# Side-chain changes in a minibinder against a Salinicoccus S33 protein

The target was a serine aminopeptidase S33 domain-containing protein from Salinicoccus, possibly a single domain of it: MKIVKPEALNYGSGPRAVMLLHSFTGTVRDMKPLAQHLEQHEYTVHVPSFEGHGMGPEALVQSSPEDWWKNVLDGYDQLKDQGHESIAVGGVSQGGVLALRAAEELDSINGIVAMSVPQGRDVGDINRRVLNYTKNFLKFTGEDDEKIMERVQYYKDNPMESLDDFRKLIDEVHGNLGDIGVPAAVKYGGKDAEAYMDSAKHIYDGISHNEKTLQSYADTGHLMTRGGDQQALFEDTRKFFDSLDWQ

The starting minibinder had 66 residues: GETLRETMAAGFSDMVFIIESSKDREEAKRELAKEFPQLTDDEIDEVVDKLEEIASEDDYEPITSW

This is the structural model for those sequences.
Amino acid sequence: MKIVKPEALNYGSGPRAVMLLHSFTGTVRDMKPLAQHLEQHEYTVHVPSFEGHGMGPEALVQSSPEDWWKNVLDGYDQLKDQGHESIAVGGVSQGGVLALRAAEELDSINGIVAMSVPQGRDVGDINRRVLNYTKNFLKFTGEDDEKIMERVQYYKDNPMESLDDFRKLIDEVHGNLGDIGVPAAVKYGGKDAEAYMDSAKHIYDGISHNEKTLQSYADTGHLMTRGGDQQALFEDTRKFFDSLDWQ
Amino acid sequence: GETLRETMAAGFSDMVFIIESSKDREEAKRELAKEFPQLTDDEIDEVVDKLEEIASEDDYEPITSW
Repeated sequence: MKIVKPEALNYGSGPRAVMLLHSFTGTVRDMKPLAQHLEQHEYTVHVPSFEGHGMGPEALVQSSPEDWWKNVLDGYDQLKDQGHESIAVGGVSQGGVLALRAAEELDSINGIVAMSVPQGRDVGDINRRVLNYTKNFLKFTGEDDEKIMERVQYYKDNPMESLDDFRKLIDEVHGNLGDIGVPAAVKYGGKDAEAYMDSAKHIYDGISHNEKTLQSYADTGHLMTRGGDQQALFEDTRKFFDSLDWQ
Repeated sequence: GETLRETMAAGFSDMVFIIESSKDREEAKRELAKEFPQLTDDEIDEVVDKLEEIASEDDYEPITSW
């Protein structure tokens, strides 16, 4: 079976640039509805396609947080090369972690939206997501049950090598929240696990900039951009981005 | 065929999300047809059948709940 690497999304030609960052084991499709909403409101929107994603478990396990960060940096540089001097970033789950990192490290970030951000994950927790992804992906694409069980057991015994780096990234981002000097909207789903509410509160409290919000969405799970409150989420996100200093 | 399997692999997350967020099979099929216009009705039925089989597993964890 030949799987084509998902392409980044590039929507619109508006004067305000937003980069949207998708979830772990997800693809650019996590962000597509929000990206289309923002395009309709005169934004330029870039959604990087993270290395190893959208191509099955073997490609995923060979990728790393350094690869995904490079994809963020490449998107940031692309938007700057197009003439955008200010870039806002939004992200869900893994993408939320990377949005926080962008605000901590990159000079041209003027605001962020962080959705469903994990906190305090260990390698075992992250690997359980990899095992579930492996099983469901192989089953969906028609692999034999016996071979699925062998592949899942293999990744149980041989966890994805970069998961410790991913755990460290999550911890480092939470440890550096005081370096965020730009407006931030922190969001979590009311149907998500309680740990994500706790993480969102920790992030909100840790961000040093005074213009910050913390908001829950009662009919929304972990993948917030595709939940029951997505229209309200999209409007709230657009209004937040409209409020930023765009030069 | 191989083309269907390639489409399913590339669209896995979106197809799972559509099934998980749809109230019934008919809504899921309509949304799949919109997002994957290259798929025939029979191919859409196959996608839904596979996702329903996966979702019936005792240890299934939905993508939307991580």

In the starting model, the binder's first and third helices met around target Phe140, and the first also lay against target Tyr133 and Phe137. Binder acidic groups paired with target Arg29, while the binder's C-terminal tail ran past target Asn132, Arg129 and Arg121.

All structures and effects on binding here were computed, and none has been tested experimentally. Each round mutated the parent sequence, meaning the best design up to that point, and was compared with it.

## 1. Asp14 to Pro

Binder Asp14, in the first helix, lay against target Arg29 and formed a salt bridge with it. Proline was predicted to be damaging and was not kept. The variant could not be placed reliably on the target. Proline lacks both the charge and a backbone NH, so it may have disturbed the helix as well as the ion pair.

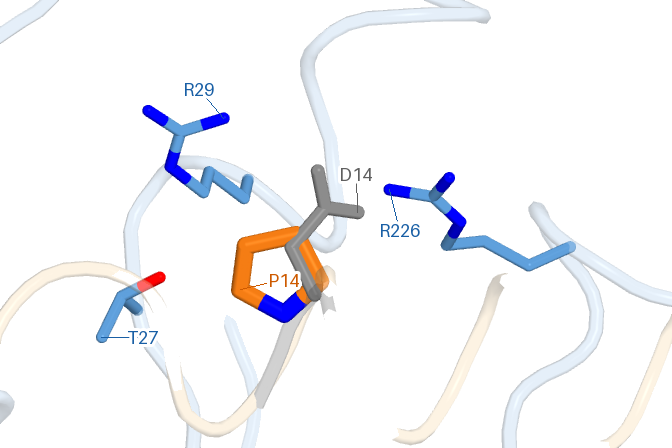
Asp14 to Pro overlaid on the parent's pose, with the old side chain gray, the new one orange, and target Thr27, Arg29 and Arg226 blue. Here and below, any dashes link polar atoms that lie close in one sampled model; the text counts only contacts that most of the models share.

## 2. Phe17 to Lys

One turn along that helix, binder Phe17 rested on target Leu223 and Arg226. With lysine, computed binding went up sharply, and the variant became the parent sequence. Lys17 still touched Leu223 and added a salt bridge to target Asp30, while binder Asp14 gained contact with target Thr27. Lysine probably suited this mixed surface because its methylene groups could cover the leucine while its amine reached the acid.

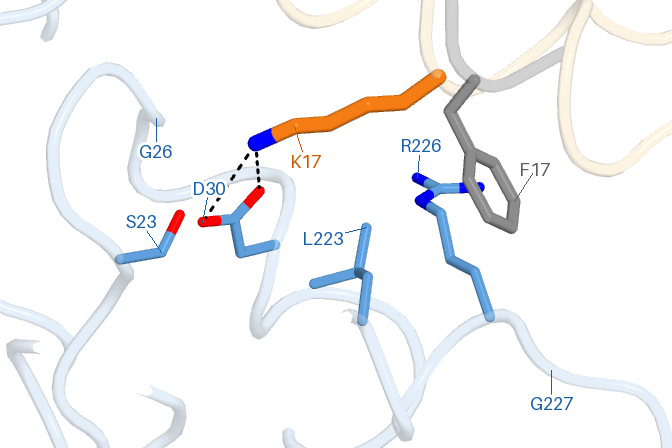
Phe17 to Lys among target Ser23, Asp30, Leu223 and Arg226.

## 3. Arg5 to Val and Glu35 to Leu

Binder Arg5, in the first helix, touched target Met1 and hydrogen-bonded to the backbone of target Thr141. Binder Glu35, in the second, formed salt bridges with target Arg29 and Lys32 and a backbone hydrogen bond to Arg29. The pair of mutations was disfavored by the calculation and dropped. Val5 and Leu35 still touched Met1 and Arg29, respectively, but those polar bonds were gone. Their loss was the likely cost, though this round could not apportion it.

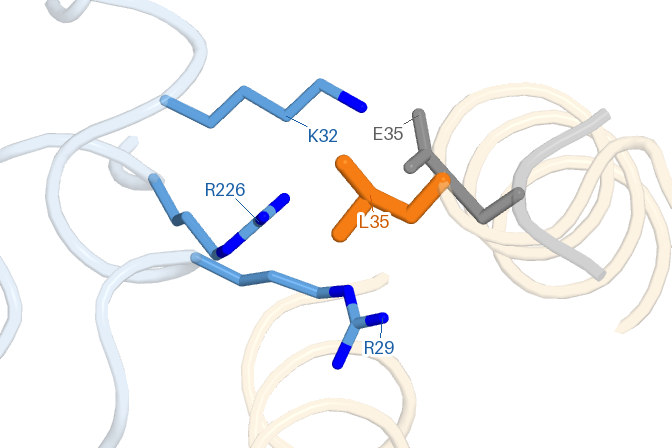
Glu35 to Leu beside target Arg29, Lys32 and Arg226.

## 4. Arg5 to Lys

This time binder Arg5, with its contacts to target Met1 and Thr141, changed alone. Lysine was predicted to be neutral, and the parent sequence stayed. Lys5 touched Met1 but lacked the hydrogen bond, which therefore seemed dispensable. That points toward Glu35 as the costlier loss in round 3, although Val5 was never tested separately.

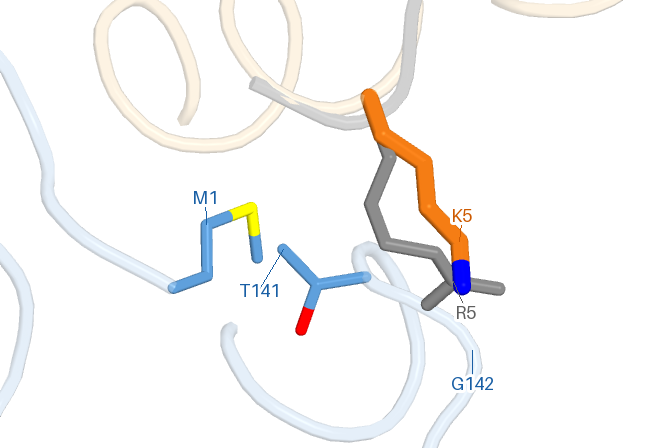
Arg5 to Lys near target Met1, Thr141 and Gly142.

## 5. Ile63 to Glu

In the binder's tail, Ile63 only grazed target Thr25, Arg129, Asn132 and Tyr133. Glutamate was predicted to be beneficial and was carried forward. It made a salt bridge and a backbone hydrogen bond with target Arg129, plus a hydrogen bond to target Asn136. A carboxylate presumably made better use of these polar neighbors than a loosely seated hydrocarbon had.

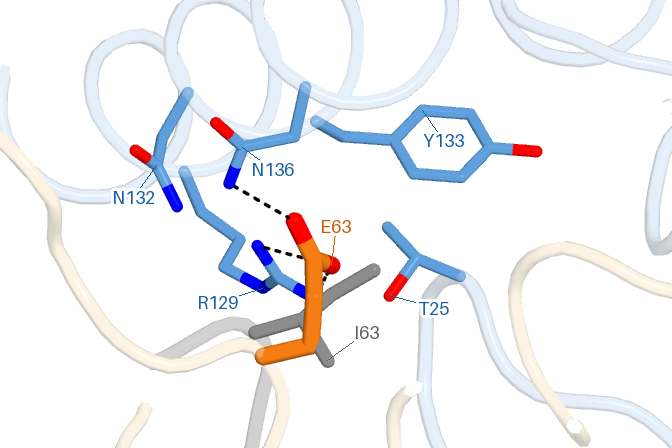
Ile63 to Glu with target Arg129, Asn132, Tyr133 and Asn136.

## 6. Phe12 to Trp

Binder Phe12 projected from the first helix into a patch formed by target Tyr133, Asn136, Phe137 and Phe140. Computed binding went down steeply with tryptophan, so phenylalanine stayed. Trp12 touched the same residues, but nearby contacts shifted: binder Ser13 and Lys17 lost hydrogen bonds to target Thr25 and Ser23, and binder Met15 left target Phe140. Binder Asp14 also came near the like-charged target Asp30. The larger ring may have pushed the helix out of position.

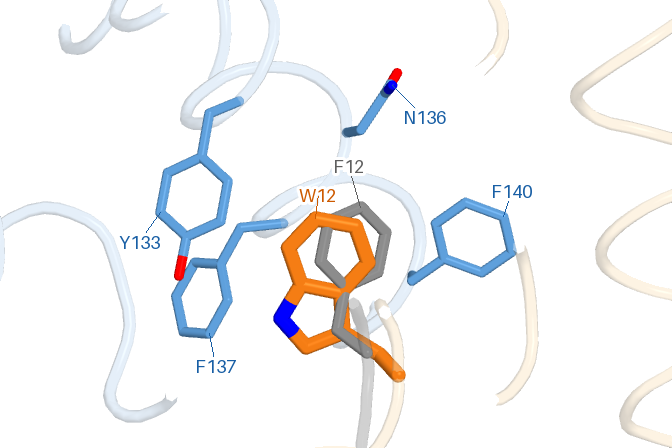
Phe12 to Trp against target Tyr133, Asn136, Phe137 and Phe140.

## 7. Glu2 to Leu

Binder Glu2, in the N-terminal loop, had no persistent contact with the target. The calculation favored leucine, which joined the parent sequence. Leu2 had no stable partner either. Elsewhere, binder Glu6 and Val16 picked up target Met1 and Phe140, while other contacts disappeared, including the hydrogen bond from binder Ser13. These exchanges did not clearly explain the gain.

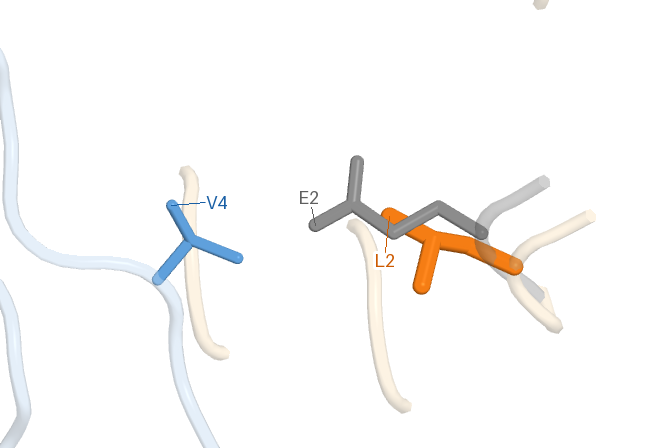
Glu2 to Leu, shown with target Val4.

## 8. Trp66 to Asp

The binder's last residue, Trp66, nestled among target Pro118, Arg121, Ile126, Arg129 and Phe166, with its backbone hydrogen-bonded to Arg121 and Tyr196. Aspartate was predicted to be harmful and was discarded. It formed a salt bridge with target Arg121, hydrogen-bonded to Tyr196 and touched His222. Those interactions apparently could not replace the broad nonpolar contact of the indole ring.

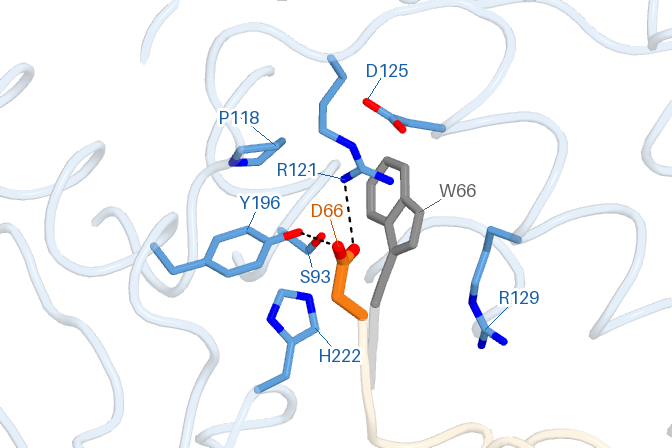
Trp66 to Asp among target Pro118, Arg121, Arg129, Tyr196 and His222.

## 9. Asp14 to Tyr

By now binder Asp14 hydrogen-bonded to target Thr27 as well as pairing with Arg29. Tyrosine lowered computed binding, leaving the parent sequence unchanged. Its ring lay against target Arg29, Asp30 and Arg226, and it hydrogen-bonded to Arg226, but the aspartate's polar bonds were lost. The broader contact may have been a poor trade for a well-placed charge.

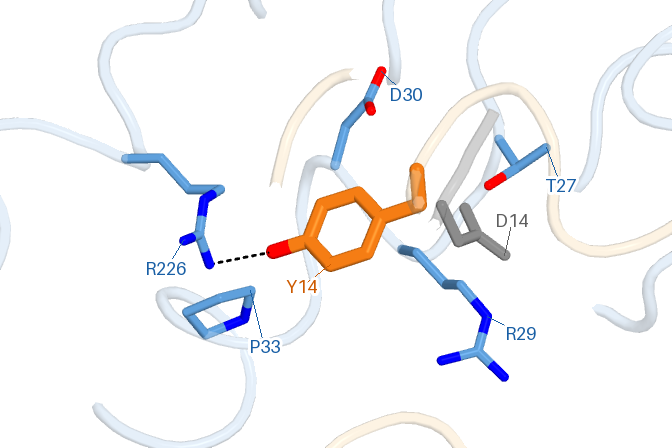
Asp14 to Tyr near target Thr27, Arg29, Asp30 and Arg226.

## 10. Ala10 to Ser and Glu61 to Val

Binder Ala10, in the first helix, scarcely reached target Ile3 and Gly54. In the tail, binder Glu61 had a salt bridge with target Arg128 and hydrogen bonds to Asn132 and Asn136. Together the mutations were predicted to be advantageous, and both were kept.

Ser10 touched target Val4 and hydrogen-bonded to its backbone, while binder Leu2 and Glu6 gained contacts along the same N-terminal stretch. Val61 gave up the salt bridge but still rested on Asn132 and kept its backbone bond to Asn136. A closer fit to the target's N-terminus was one plausible cause, but neither mutation was tested alone.

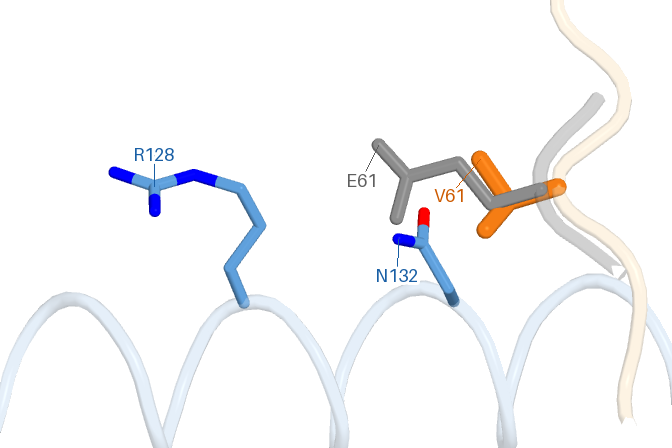
Glu61 to Val beside target Arg128 and Asn132.

## 11. Ser21 to Arg and Thr64 to Ile

Binder Ser21, late in the first helix, touched target Arg226, and binder Thr64 in the tail touched target Leu223. This combination was predicted to be deleterious and was set aside. Arg21 brought a positive charge close to Arg226, while Ile64 left Leu223 and only brushed target His222. Repulsion, looser tail packing or both could have been responsible.

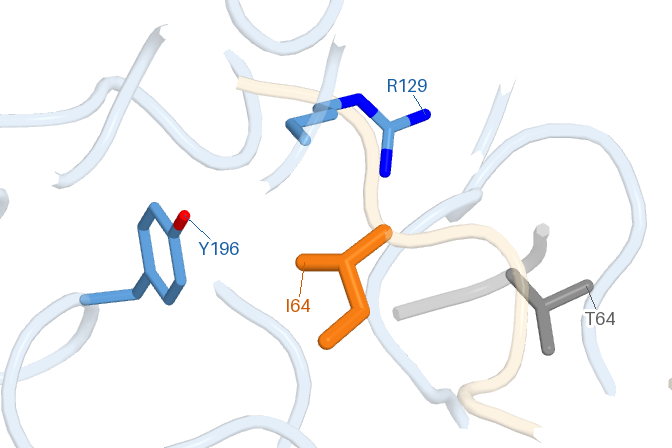
Thr64 to Ile, with the earlier binder overlaid on the new pose, near target Arg129 and Tyr196.

## 12. Asp14 to Tyr and Leu51 to His

Binder Asp14 still engaged target Thr27 and Arg29, while binder Leu51, in the third helix, made only glancing contact with target Phe140. The double mutation was predicted to be tolerated, with no clear gain, and was not adopted. Tyr14 lay on Arg29 without a salt bridge, and His51 remained peripheral. The contacts did not show why tyrosine fared better here than in round 9. Either His51 or the changed parent sequence might have offset its cost.

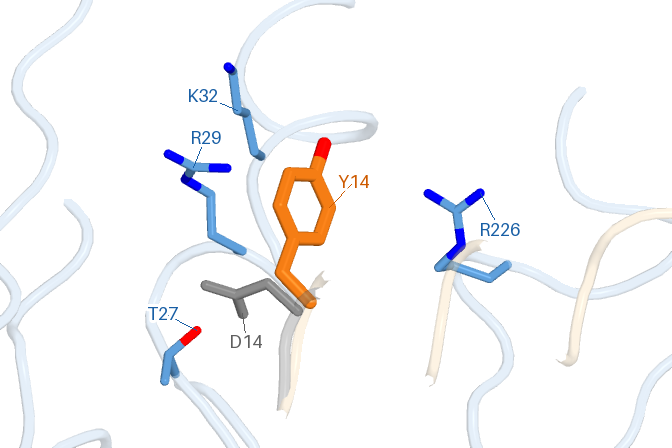
Asp14 to Tyr with target Thr27, Arg29, Lys32 and Arg226.

## 13. Leu2 to Tyr

Since round 10, binder Leu2 had rested against target Lys2 and Val4. Computed binding was essentially unchanged with tyrosine, so leucine remained. Tyr2 covered the same residues, and binder Glu6 gained contact with target Met1. This edge of the interface seemed to accept either an aliphatic or an aromatic group.

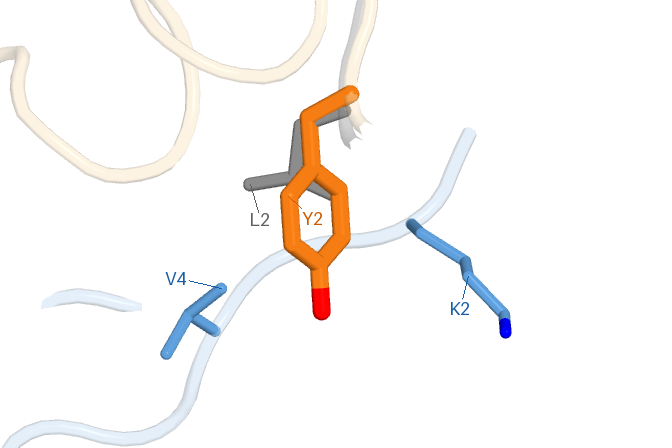
Leu2 to Tyr beside target Lys2 and Val4.

## 14. Phe36 to Asp

Binder Phe36, in the loop after the second helix, lay against target Arg29. Aspartate was strongly disfavored by the calculation and was rejected. No dependable binding geometry emerged, even though an acid might seem a natural partner for arginine. The ring may have supported the arginine's flat guanidinium group, the binder's own core, or both.

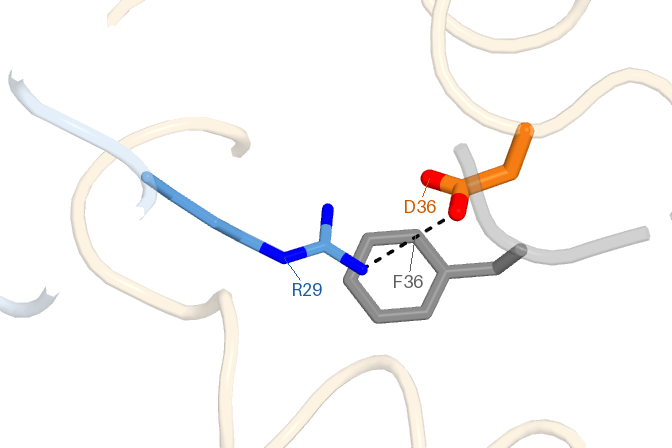
Phe36 to Asp, shown with target Arg29.

## 15. Glu6 to Ile

Early in the first helix, binder Glu6 touched target Lys2 and hydrogen-bonded to its backbone. Isoleucine was predicted to be damaging, and glutamate stayed. Ile6 only skimmed target Lys2 and Val4, binder Leu2 lost its hold on both, and binder Arg5 lost its bond to target Thr141. The glutamate had probably helped keep the two N-termini together.

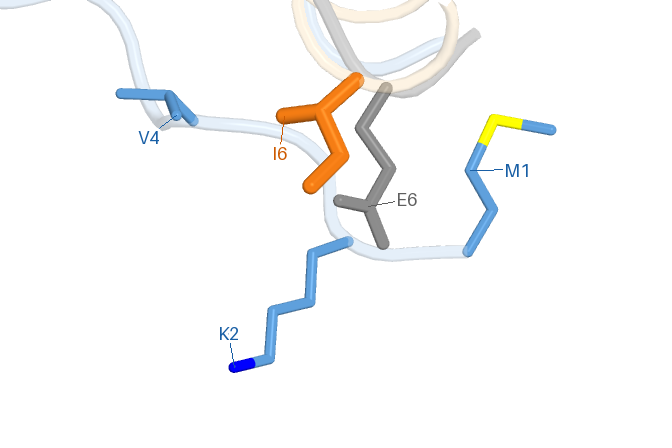
Glu6 to Ile near target Met1, Lys2 and Val4.

## The best design and what the target wants

The highest-ranked sequence was: GLTLRETMASGFSDMVKIIESSKDREEAKRELAKEFPQLTDDEIDEVVDKLEEIASEDDYVPETSW

It carried Glu2 to Leu, Ala10 to Ser, Phe17 to Lys, Glu61 to Val and Ile63 to Glu. Its computed binding was far better than that of the start, and its interface was modeled with confidence.

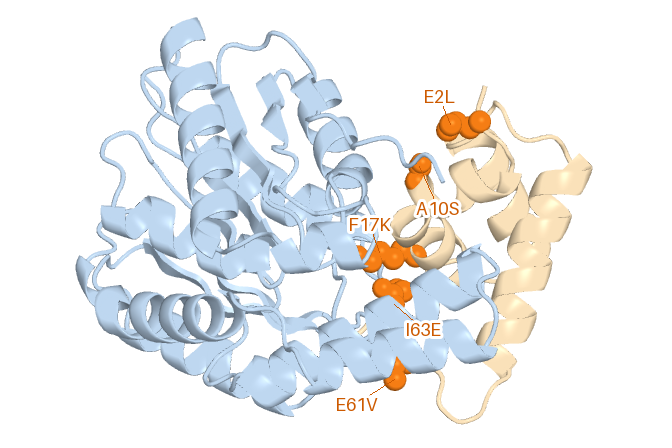
The final complex, with the target pale blue, the binder pale orange and the side chains that differ from the start as orange spheres.

The predictions favored a binder with well-fitted aromatic anchors: Phe12 in the patch around target Phe137 and Phe140, Phe36 against target Arg29, and Trp66 among target Pro118, Ile126 and Phe166. Binder Met8, Met15, Val16, Val47 and Ile54 added nonpolar cover around target Phe140, although they were never varied.

Around those anchors, the calculation preferred polar groups with specific partners: lysine at binder position 17 for target Asp30, glutamate at 63 for target Arg129, and glutamate at 6 for the backbone of target Lys2. Acids at binder positions 14 and 35 also appeared to suit target Arg29, though the evidence was mixed for the first and indirect for the second. Binder Ser10 and Val61 were favored as a pair, and position 2 accepted leucine or tyrosine.

The predictions argued against proline at binder position 14, a larger ring at 12, and aspartate in place of the aromatics at 36 or 66, even with a target arginine nearby. More tentatively, they also disfavored a positive charge at binder position 21, beside target Arg226.